# Minibinder variants against a cyclic nucleotide-binding domain-containing protein

The target is a cyclic nucleotide-binding domain-containing protein from Pseudomonadota.

Target sequence: MNAPLPAVLRFDIQGLAAAITHSHASDALRCQFTQQQWEILAGYMQPFAMQPGQVLIERGSNDQTLYFIESGTLSVHYEDDKGRIRLALVASGTVIGEGAFFSRLPRNATVQASNASKVWCLTALRFKELANRHSPIALELTLAMGGVLAKRLYNRPKRVAVT

Starting binder sequence: DFIEILKSRLKSIVEELEEMKSREDLKDFFEENPDLVKEIFKVFEKLMNTEDEEEAIKYLLKFFELFGILAELLDKYPEKNQ

Predicted structure:
Amino acid sequence: MNAPLPAVLRFDIQGLAAAITHSHASDALRCQFTQQQWEILAGYMQPFAMQPGQVLIERGSNDQTLYFIESGTLSVHYEDDKGRIRLALVASGTVIGEGAFFSRLPRNATVQASNASKVWCLTALRFKELANRHSPIALELTLAMGGVLAKRLYNRPKRVAVT
Amino acid sequence: DFIEILKSRLKSIVEELEEMKSREDLKDFFEENPDLVKEIFKVFEKLMNTEDEEEAIKYLLKFFELFGILAELLDKYPEKNQ
């Protein structure tokens, strides 16, 4: 099938692979995949373009979809039990949504694009399929995401009170 | 070999958790959640003591479930004034 697709729907995992491989962020997704493994993973994901201000994740929602950032910057808005908001910026080369994916609890933050962004989504159902068919890839991804969770926990920014 | 790679990667994550427990700004949080922290390390211990691949994967998934719950609790935890 050679019909043209919108750029946001094309399966070109190498953009994500490059962003992950070349990131120097402390919360970069530290995974090591061969080219073949990247292509396999791409078959379980869909790219998704975002406009500035577009909401990707709403706090309190019940879903465990993972998003991998190929380009752009997303803002993450945490709210503590006293109503204070903590802001974090997340650059390309990493994952969003890992907390709820692991905990299975409702989303604890709202996530929106700060600028034009491209992300790749991996639903919990597709992750299970990946794990059944390609367990080494799913395991490596799980360990890498666990590392991201740990780094974000260790380096969490100071909360800012909502006025 | 697979088991040892898994154990090595998880040890690195646990070392970061141990460092967090020593931080003054997180001391009260960890003191307020002792049973969860204990269960995380208990599951880690079980994983480190198994040579069965299926059992190790099961403990790894449990570890990250508990760790994810801890992370959410910390995200909601208000900073102490003073």

All structures and binding outcomes described here come from computation, not from experiment.

## Helices 1 and 4 against the target helix

The first candidate, I13M/R23K/E79Q, is predicted to bind about as well as the starting design, which remains the running best. In binder helix 1, I13 rests on target G147, whereas methionine reaches G146 and A150. The changes at binder loop positions 23 and 79 give up hydrogen bonds to the backbone of target Y154 and R159. Either these bonds matter little or the methionine compensates for them.

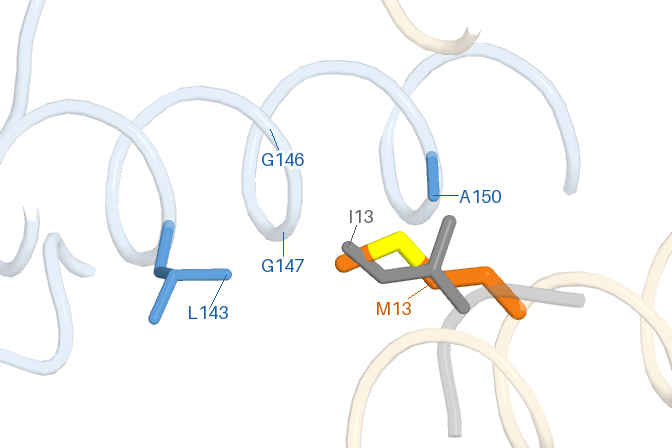
Binder change I13M near target L143, G146, G147 and A150, with the old side chain gray, the new one orange and target residues blue. Each close-up shows one of several predicted models, with close polar atoms joined by dashes; the text goes by what most predictions agree on, which may be fewer bonds.

F67R makes the modelled interaction far weaker. In binder helix 4, F67 lies against target L149, A150 and L153, and with arginine the binder has no reliable placement. The likely cause is a charge forced onto a nonpolar patch that cannot replace the water it loses.

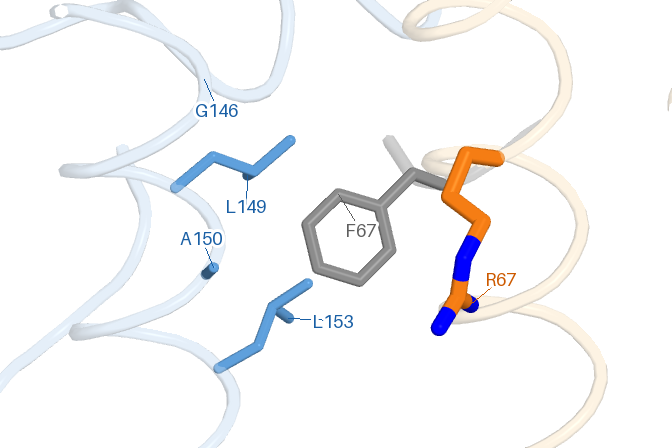
Binder change F67R beside target G146, L149, A150 and L153.

With F67W, predicted affinity is essentially unchanged, and the running best stays. Tryptophan keeps only L153 of the original target partners, while binder I13 and L17 gain contacts with target L143 and A150. The site seems to accommodate a larger aromatic ring through small adjustments nearby.

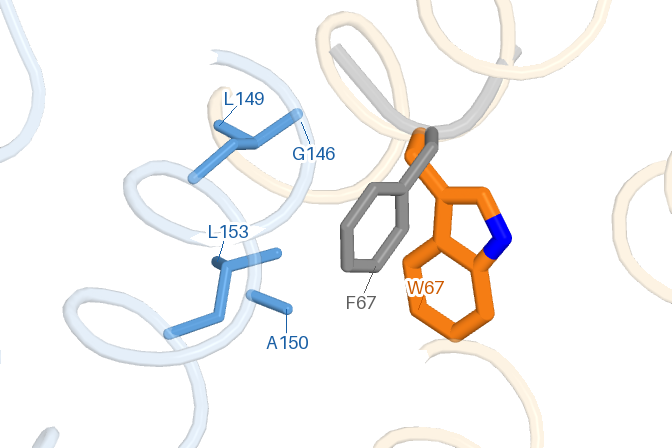
Binder change F67W with target G146, L149, A150 and L153.

R9I/F67L/P78N is predicted to bind much worse, and no dependable complex emerges. The changes remove the salt bridge from binder R9 to target E140, the aromatic ring at binder position 67, and the loop proline that meets target K82. This candidate cannot show which loss matters most.

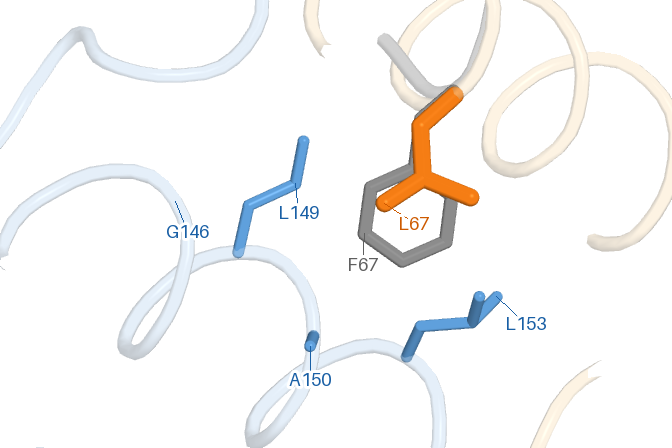
Binder change F67L among target G146, L149, A150 and L153.

Predicted affinity falls with I13A. Alanine makes no lasting contact with the target, whereas isoleucine covers target G147. Glycine leaves a hollow on a helix surface, and a methyl group is probably too short to fill it. Hydrogen bonds from binder L74, D75 and E79 to target R159 also disappear.

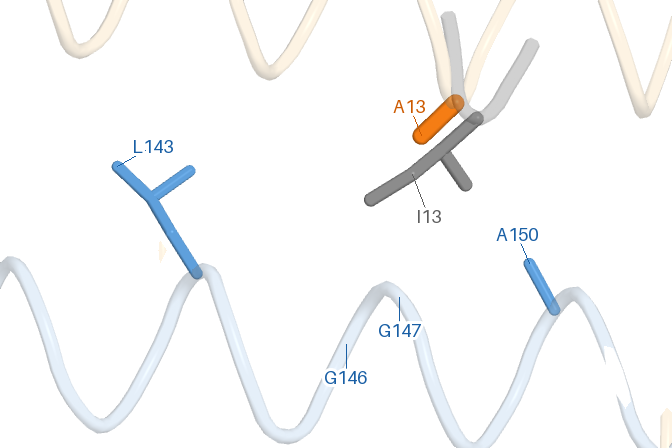
Binder change I13A opposite target L143, G146, G147 and A150.

## The flanks of the nonpolar patch

M20F/D75L/P78H is predicted to diminish binding sharply. Binder F20 retains the methionine's contacts with target L153 and Y154, while H78 loses the proline's contact with target K82. Binder D75, in helix 4, forms a salt bridge with target R86 and hydrogen bonds with N108 and R159; leucine merely leans on target R156. A nonpolar side chain in this polar setting is a plausible cause, although it is not tested alone.

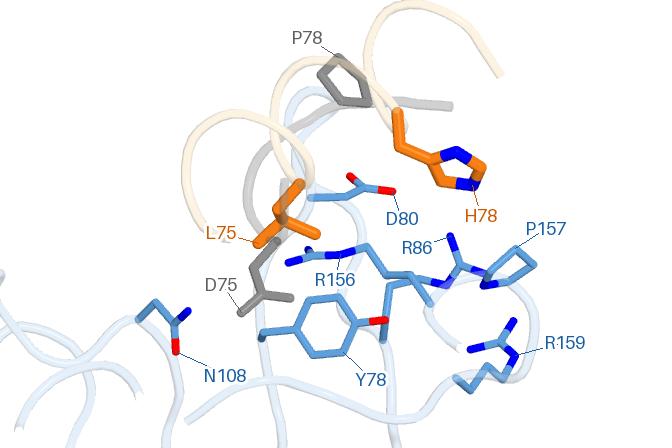
Binder changes D75L and P78H near target Y78, R86, N108, R156, P157 and R159.

The modelled interaction gets weaker with M20L/A71Q/N81Q. Binder L20 keeps target L153 but no longer reaches Y154. Binder Q71 adds target L149 to the alanine's contact with L153, bringing a polar amide against two leucines. Either change could be costly, whereas binder loop position 81 has little contact to lose.

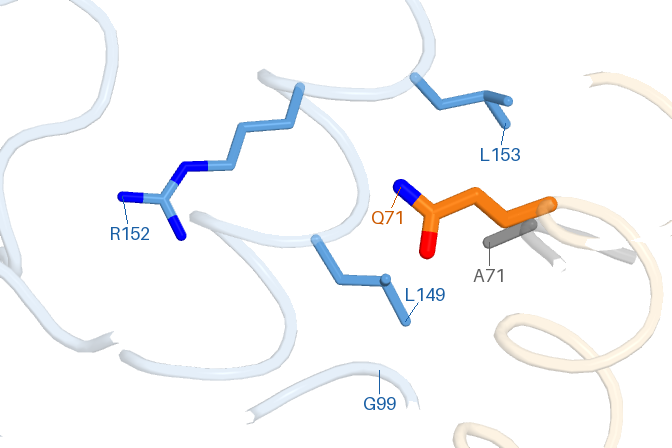
Binder change A71Q with target G99, L149, R152 and L153.

R9L is predicted to bind far worse, leaving the binder without a well-defined position on the target. In helix 1, binder R9 lies along target L143 and pairs its charge with E140. Leucine could in principle suit L143 but offers nothing to the acidic neighbor, so this site may need a polar tip. The same problem could contribute in the candidate containing R9I.

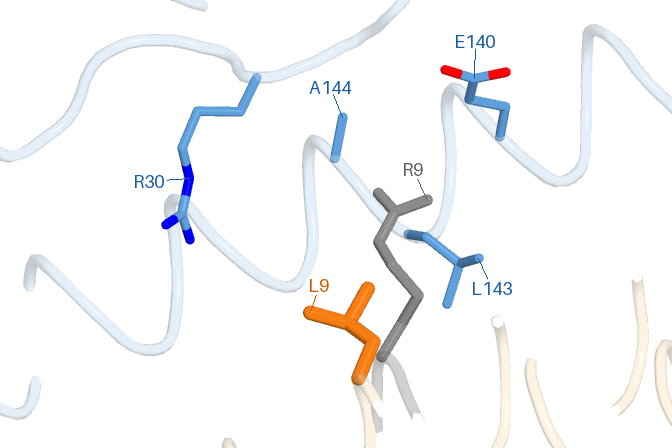
Binder change R9L near target R30, E140, L143 and A144.

For M20P/L60F/E65Q, predicted affinity falls. Binder F60 extends the leucine's contact with target L143 to L139 and T142, and position 65 still only grazes the target. Binder P20, however, loses target L153 and Y154. Proline also lacks the backbone NH that a helix uses for hydrogen bonding, so it may outweigh any benefit from the larger ring at position 60.

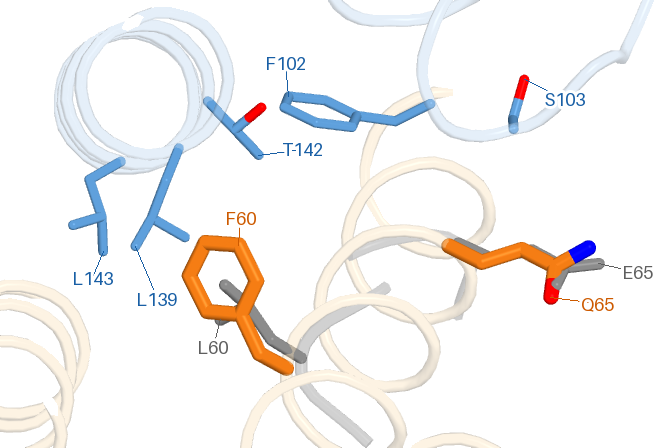
Binder changes L60F and E65Q with target F102, S103, L139, T142 and L143.

## The surface around target F102 and the helix ends

F64Q is predicted to diminish binding greatly, and the complex can no longer be modelled with confidence. Binder F64, in helix 4, sits against target F102 and G146. A flat ring suits both an aromatic neighbor and the exposed surface over a glycine, and a smaller, polar glutamine probably replaces neither interaction.

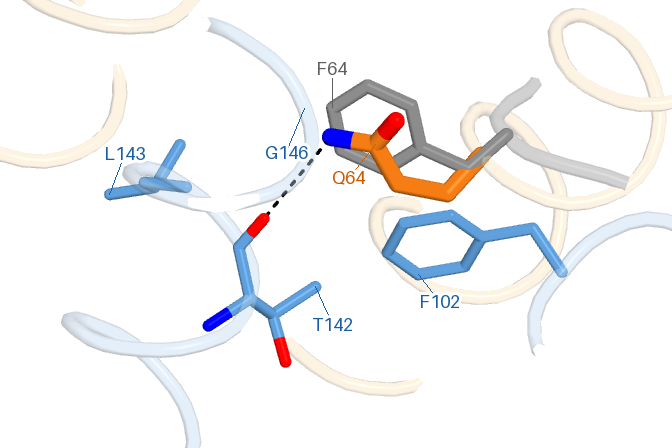
Binder change F64Q beside target F102, T142, L143 and G146.

E65Q alone leaves the modelled interaction much as it was and is not carried forward. Both side chains skim target F102 and S103, and glutamine also brushes R104. The charge at this binder position appears unimportant, which points to M20P or L60F as the source of the earlier decline.

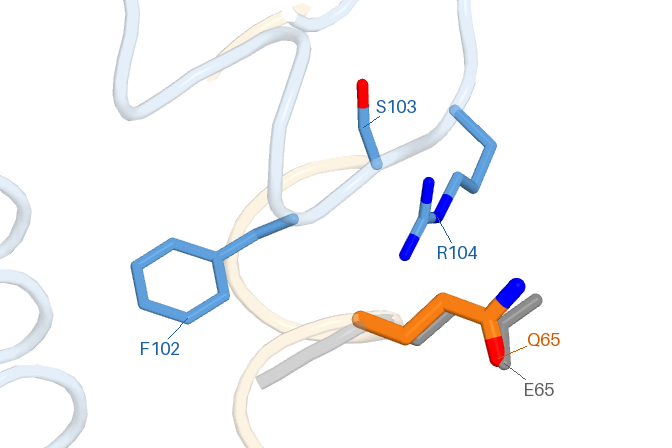
Binder change E65Q near target F102, S103 and R104.

Predicted affinity drops steeply with I13W/E65W/I69T. Binder W13 spreads over target L143, G146 and G147, and W65 contacts F102, S103 and R104, hydrogen bonding to the S103 backbone. Meanwhile, binder T69 largely gives up the isoleucine's hold on target S103 and L105, and binder E16 and A71 lose target K151 and L153. The bulky rings may add local contact at the expense of the overall fit.

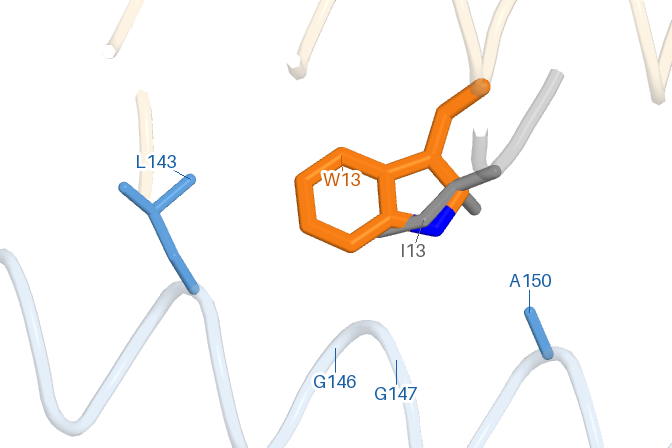
Binder change I13W against target L143, G146, G147 and A150.

E16L/L60V/K76I makes the modelled interaction much weaker. Binder L16 trades a salt bridge with target K151 for contact with Y154, the shorter V60 scarcely reaches target L143, and I76 loses a backbone hydrogen bond to target D81. Both polar and nonpolar contacts suffer, and their contributions cannot be separated.

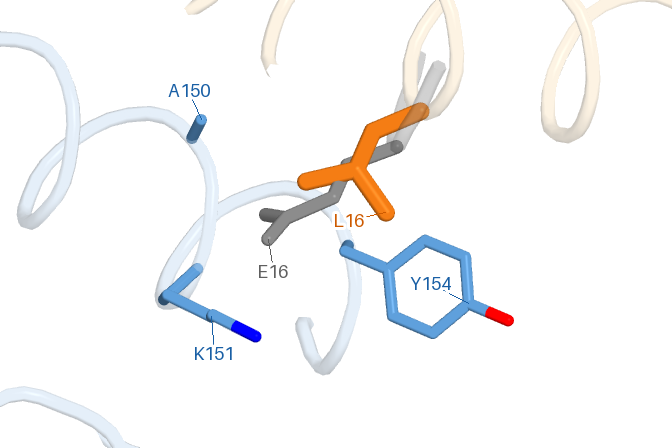
Binder change E16L with target A150, K151 and Y154.

I13L/F64E/L74M is predicted to bind far worse and yields no trustworthy arrangement of the two chains. The changes at binder position 13, over target G147, and position 74, beside target L153 and R156, preserve nonpolar character. F64E puts a charge where the ring meets target F102 and G146. Given the F64Q result, it is the likeliest cause.

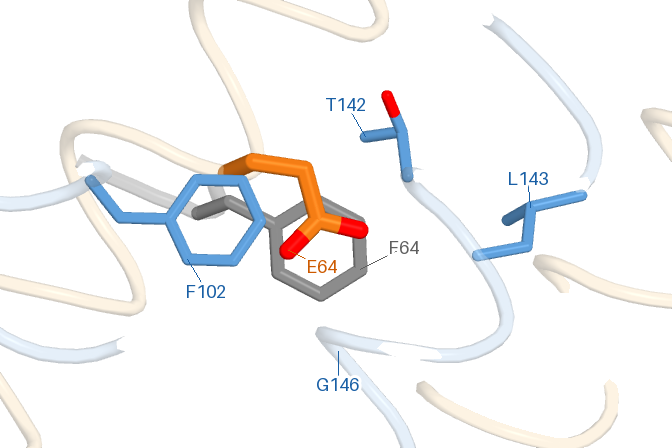
Binder change F64E near target F102, T142, L143 and G146.

With E65P/D75N/E79K, predicted affinity falls a long way. Binder N75 loses the aspartate's salt bridge and hydrogen bonds, and K79 exchanges a hydrogen bond to target R159 for contact with R156. Removing acids and adding a lysine probably suits this arginine-rich surface poorly. Proline at position 65 may also distort binder helix 4.

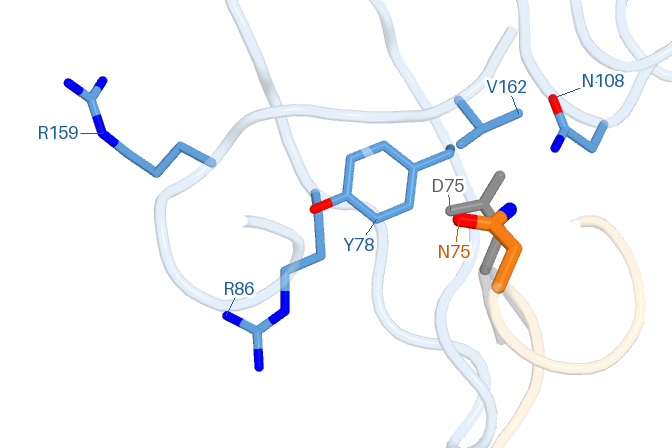
Binder change D75N among target Y78, R86, N108, R159 and V162.

## Helix 1 and its adjoining loop

E19D/R23M/L26V is predicted to boost binding and becomes the running best. In the binder loop, M23 lies against target Y154, replacing the arginine's hydrogen bond to that residue's backbone. Binder position 19 still only skims Y154, and position 26 stays clear of the target. Methionine against the aromatic ring is a plausible explanation, but no candidate isolates it. The gain comes despite the loss of hydrogen bonds from binder L74, D75 and E79 to target R159.

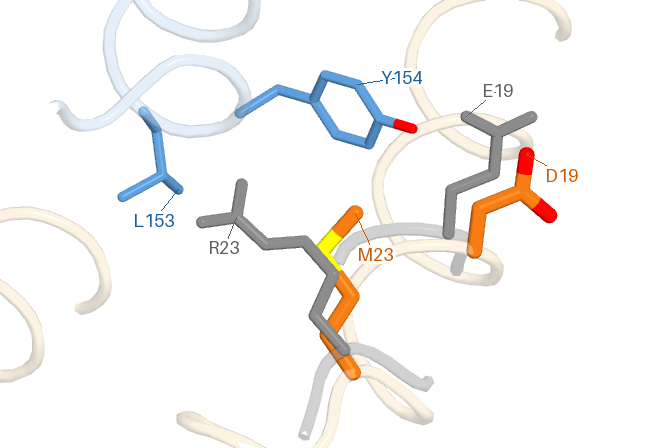
Binder changes R23M and E19D beside target L153 and Y154.

Adding R9Q makes the modelled interaction stronger, and this candidate becomes the running best. Glutamine keeps the contact with target L143 but gives up the salt bridge to E140 and a hydrogen bond that arginine makes to the target R30 backbone in the preceding design. Binder F2 gains target E140 and L143, and binder E53 gains P136. The salt bridge is therefore dispensable here. Together with the leucine and isoleucine results, this suggests that position 9 favors a polar end, with the shorter glutamine perhaps letting its neighbors settle closer.

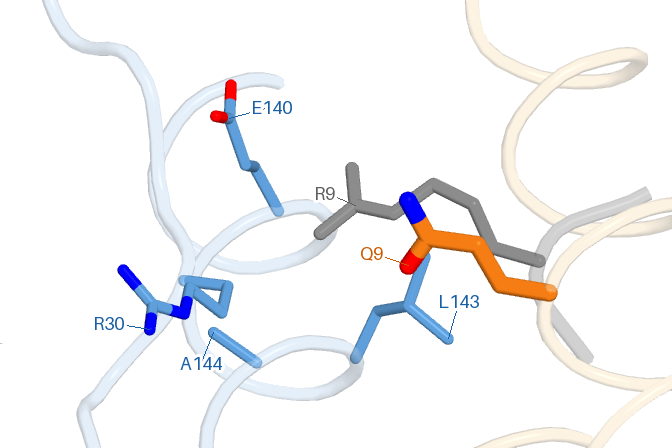
Binder change R9Q near target R30, E140, L143 and A144.

F2Y/E16V/A71Y is predicted to bind much worse than the running best. Binder Y2 hydrogen bonds to the target P136 backbone and keeps L139, but leaves E140 and L143. Binder V16 still meets target Y154, and Y71 extends from target L153 to L149 and R152. Backbone hydrogen bonds from binder I13 and L17 to target Y154 vanish. The larger side chains may shift the helices, although no single change can be blamed.

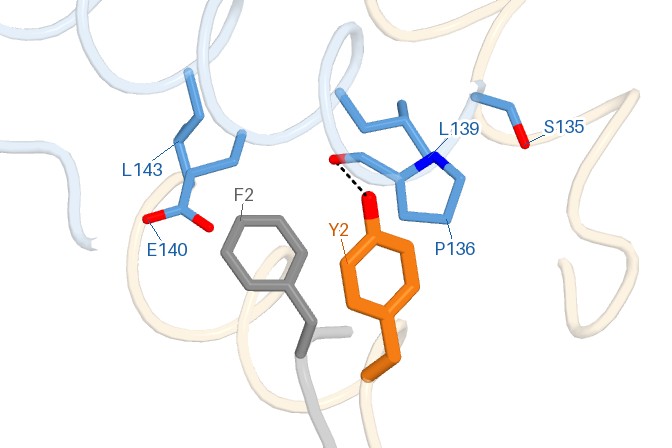
Binder change F2Y with target S135, P136, L139, E140 and L143.

## What the target wants from a binder

The best design overall carries R9Q/E19D/R23M/L26V. It is predicted to bind far better than the starting design, and its interface is modelled with confidence.

Final binder sequence: DFIEILKSQLKSIVEELEDMKSMEDVKDFFEENPDLVKEIFKVFEKLMNTEDEEEAIKYLLKFFELFGILAELLDKYPEKNQ

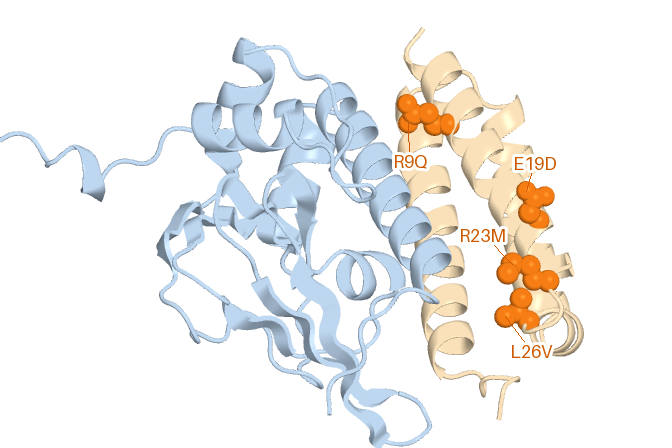
The whole final complex, with the target pale blue, the binder pale orange and side chains that differ from the start shown as orange spheres.

The predictions favor a binder that covers the target's nonpolar surface from L139 to Y154, together with neighboring F102. Binder F64 and F67 are the clearest anchors, meeting target F102, G146, L149, A150 and L153. Phenylalanine suits both positions, tryptophan is tolerated at 67, and the polar or charged replacements tried are strongly disfavored. Binder position 13 appears to need a medium-sized nonpolar side chain such as isoleucine or methionine. Binder F2, L6, L60, L61 and M20 extend this nonpolar face in the final model, although none is tested alone.

At the margins, the predictions favor glutamine at binder position 9 over arginine, and strongly disfavor leucine there. Methionine at position 23 belongs to a favorable combination, and position 65 accepts glutamate or glutamine. Acids at binder positions 75 and 79 suit the target's arginines, pairing with R156 and R84 in the final model, though the evidence comes from combined changes.

The predictions argue against charge in the nonpolar center and, less directly, against prolines within the helices and several bulky additions at once. Extra contacts alone do not ensure stronger predicted binding, and a salt bridge or hydrogen bond at the margin can be given up when the nonpolar fit holds.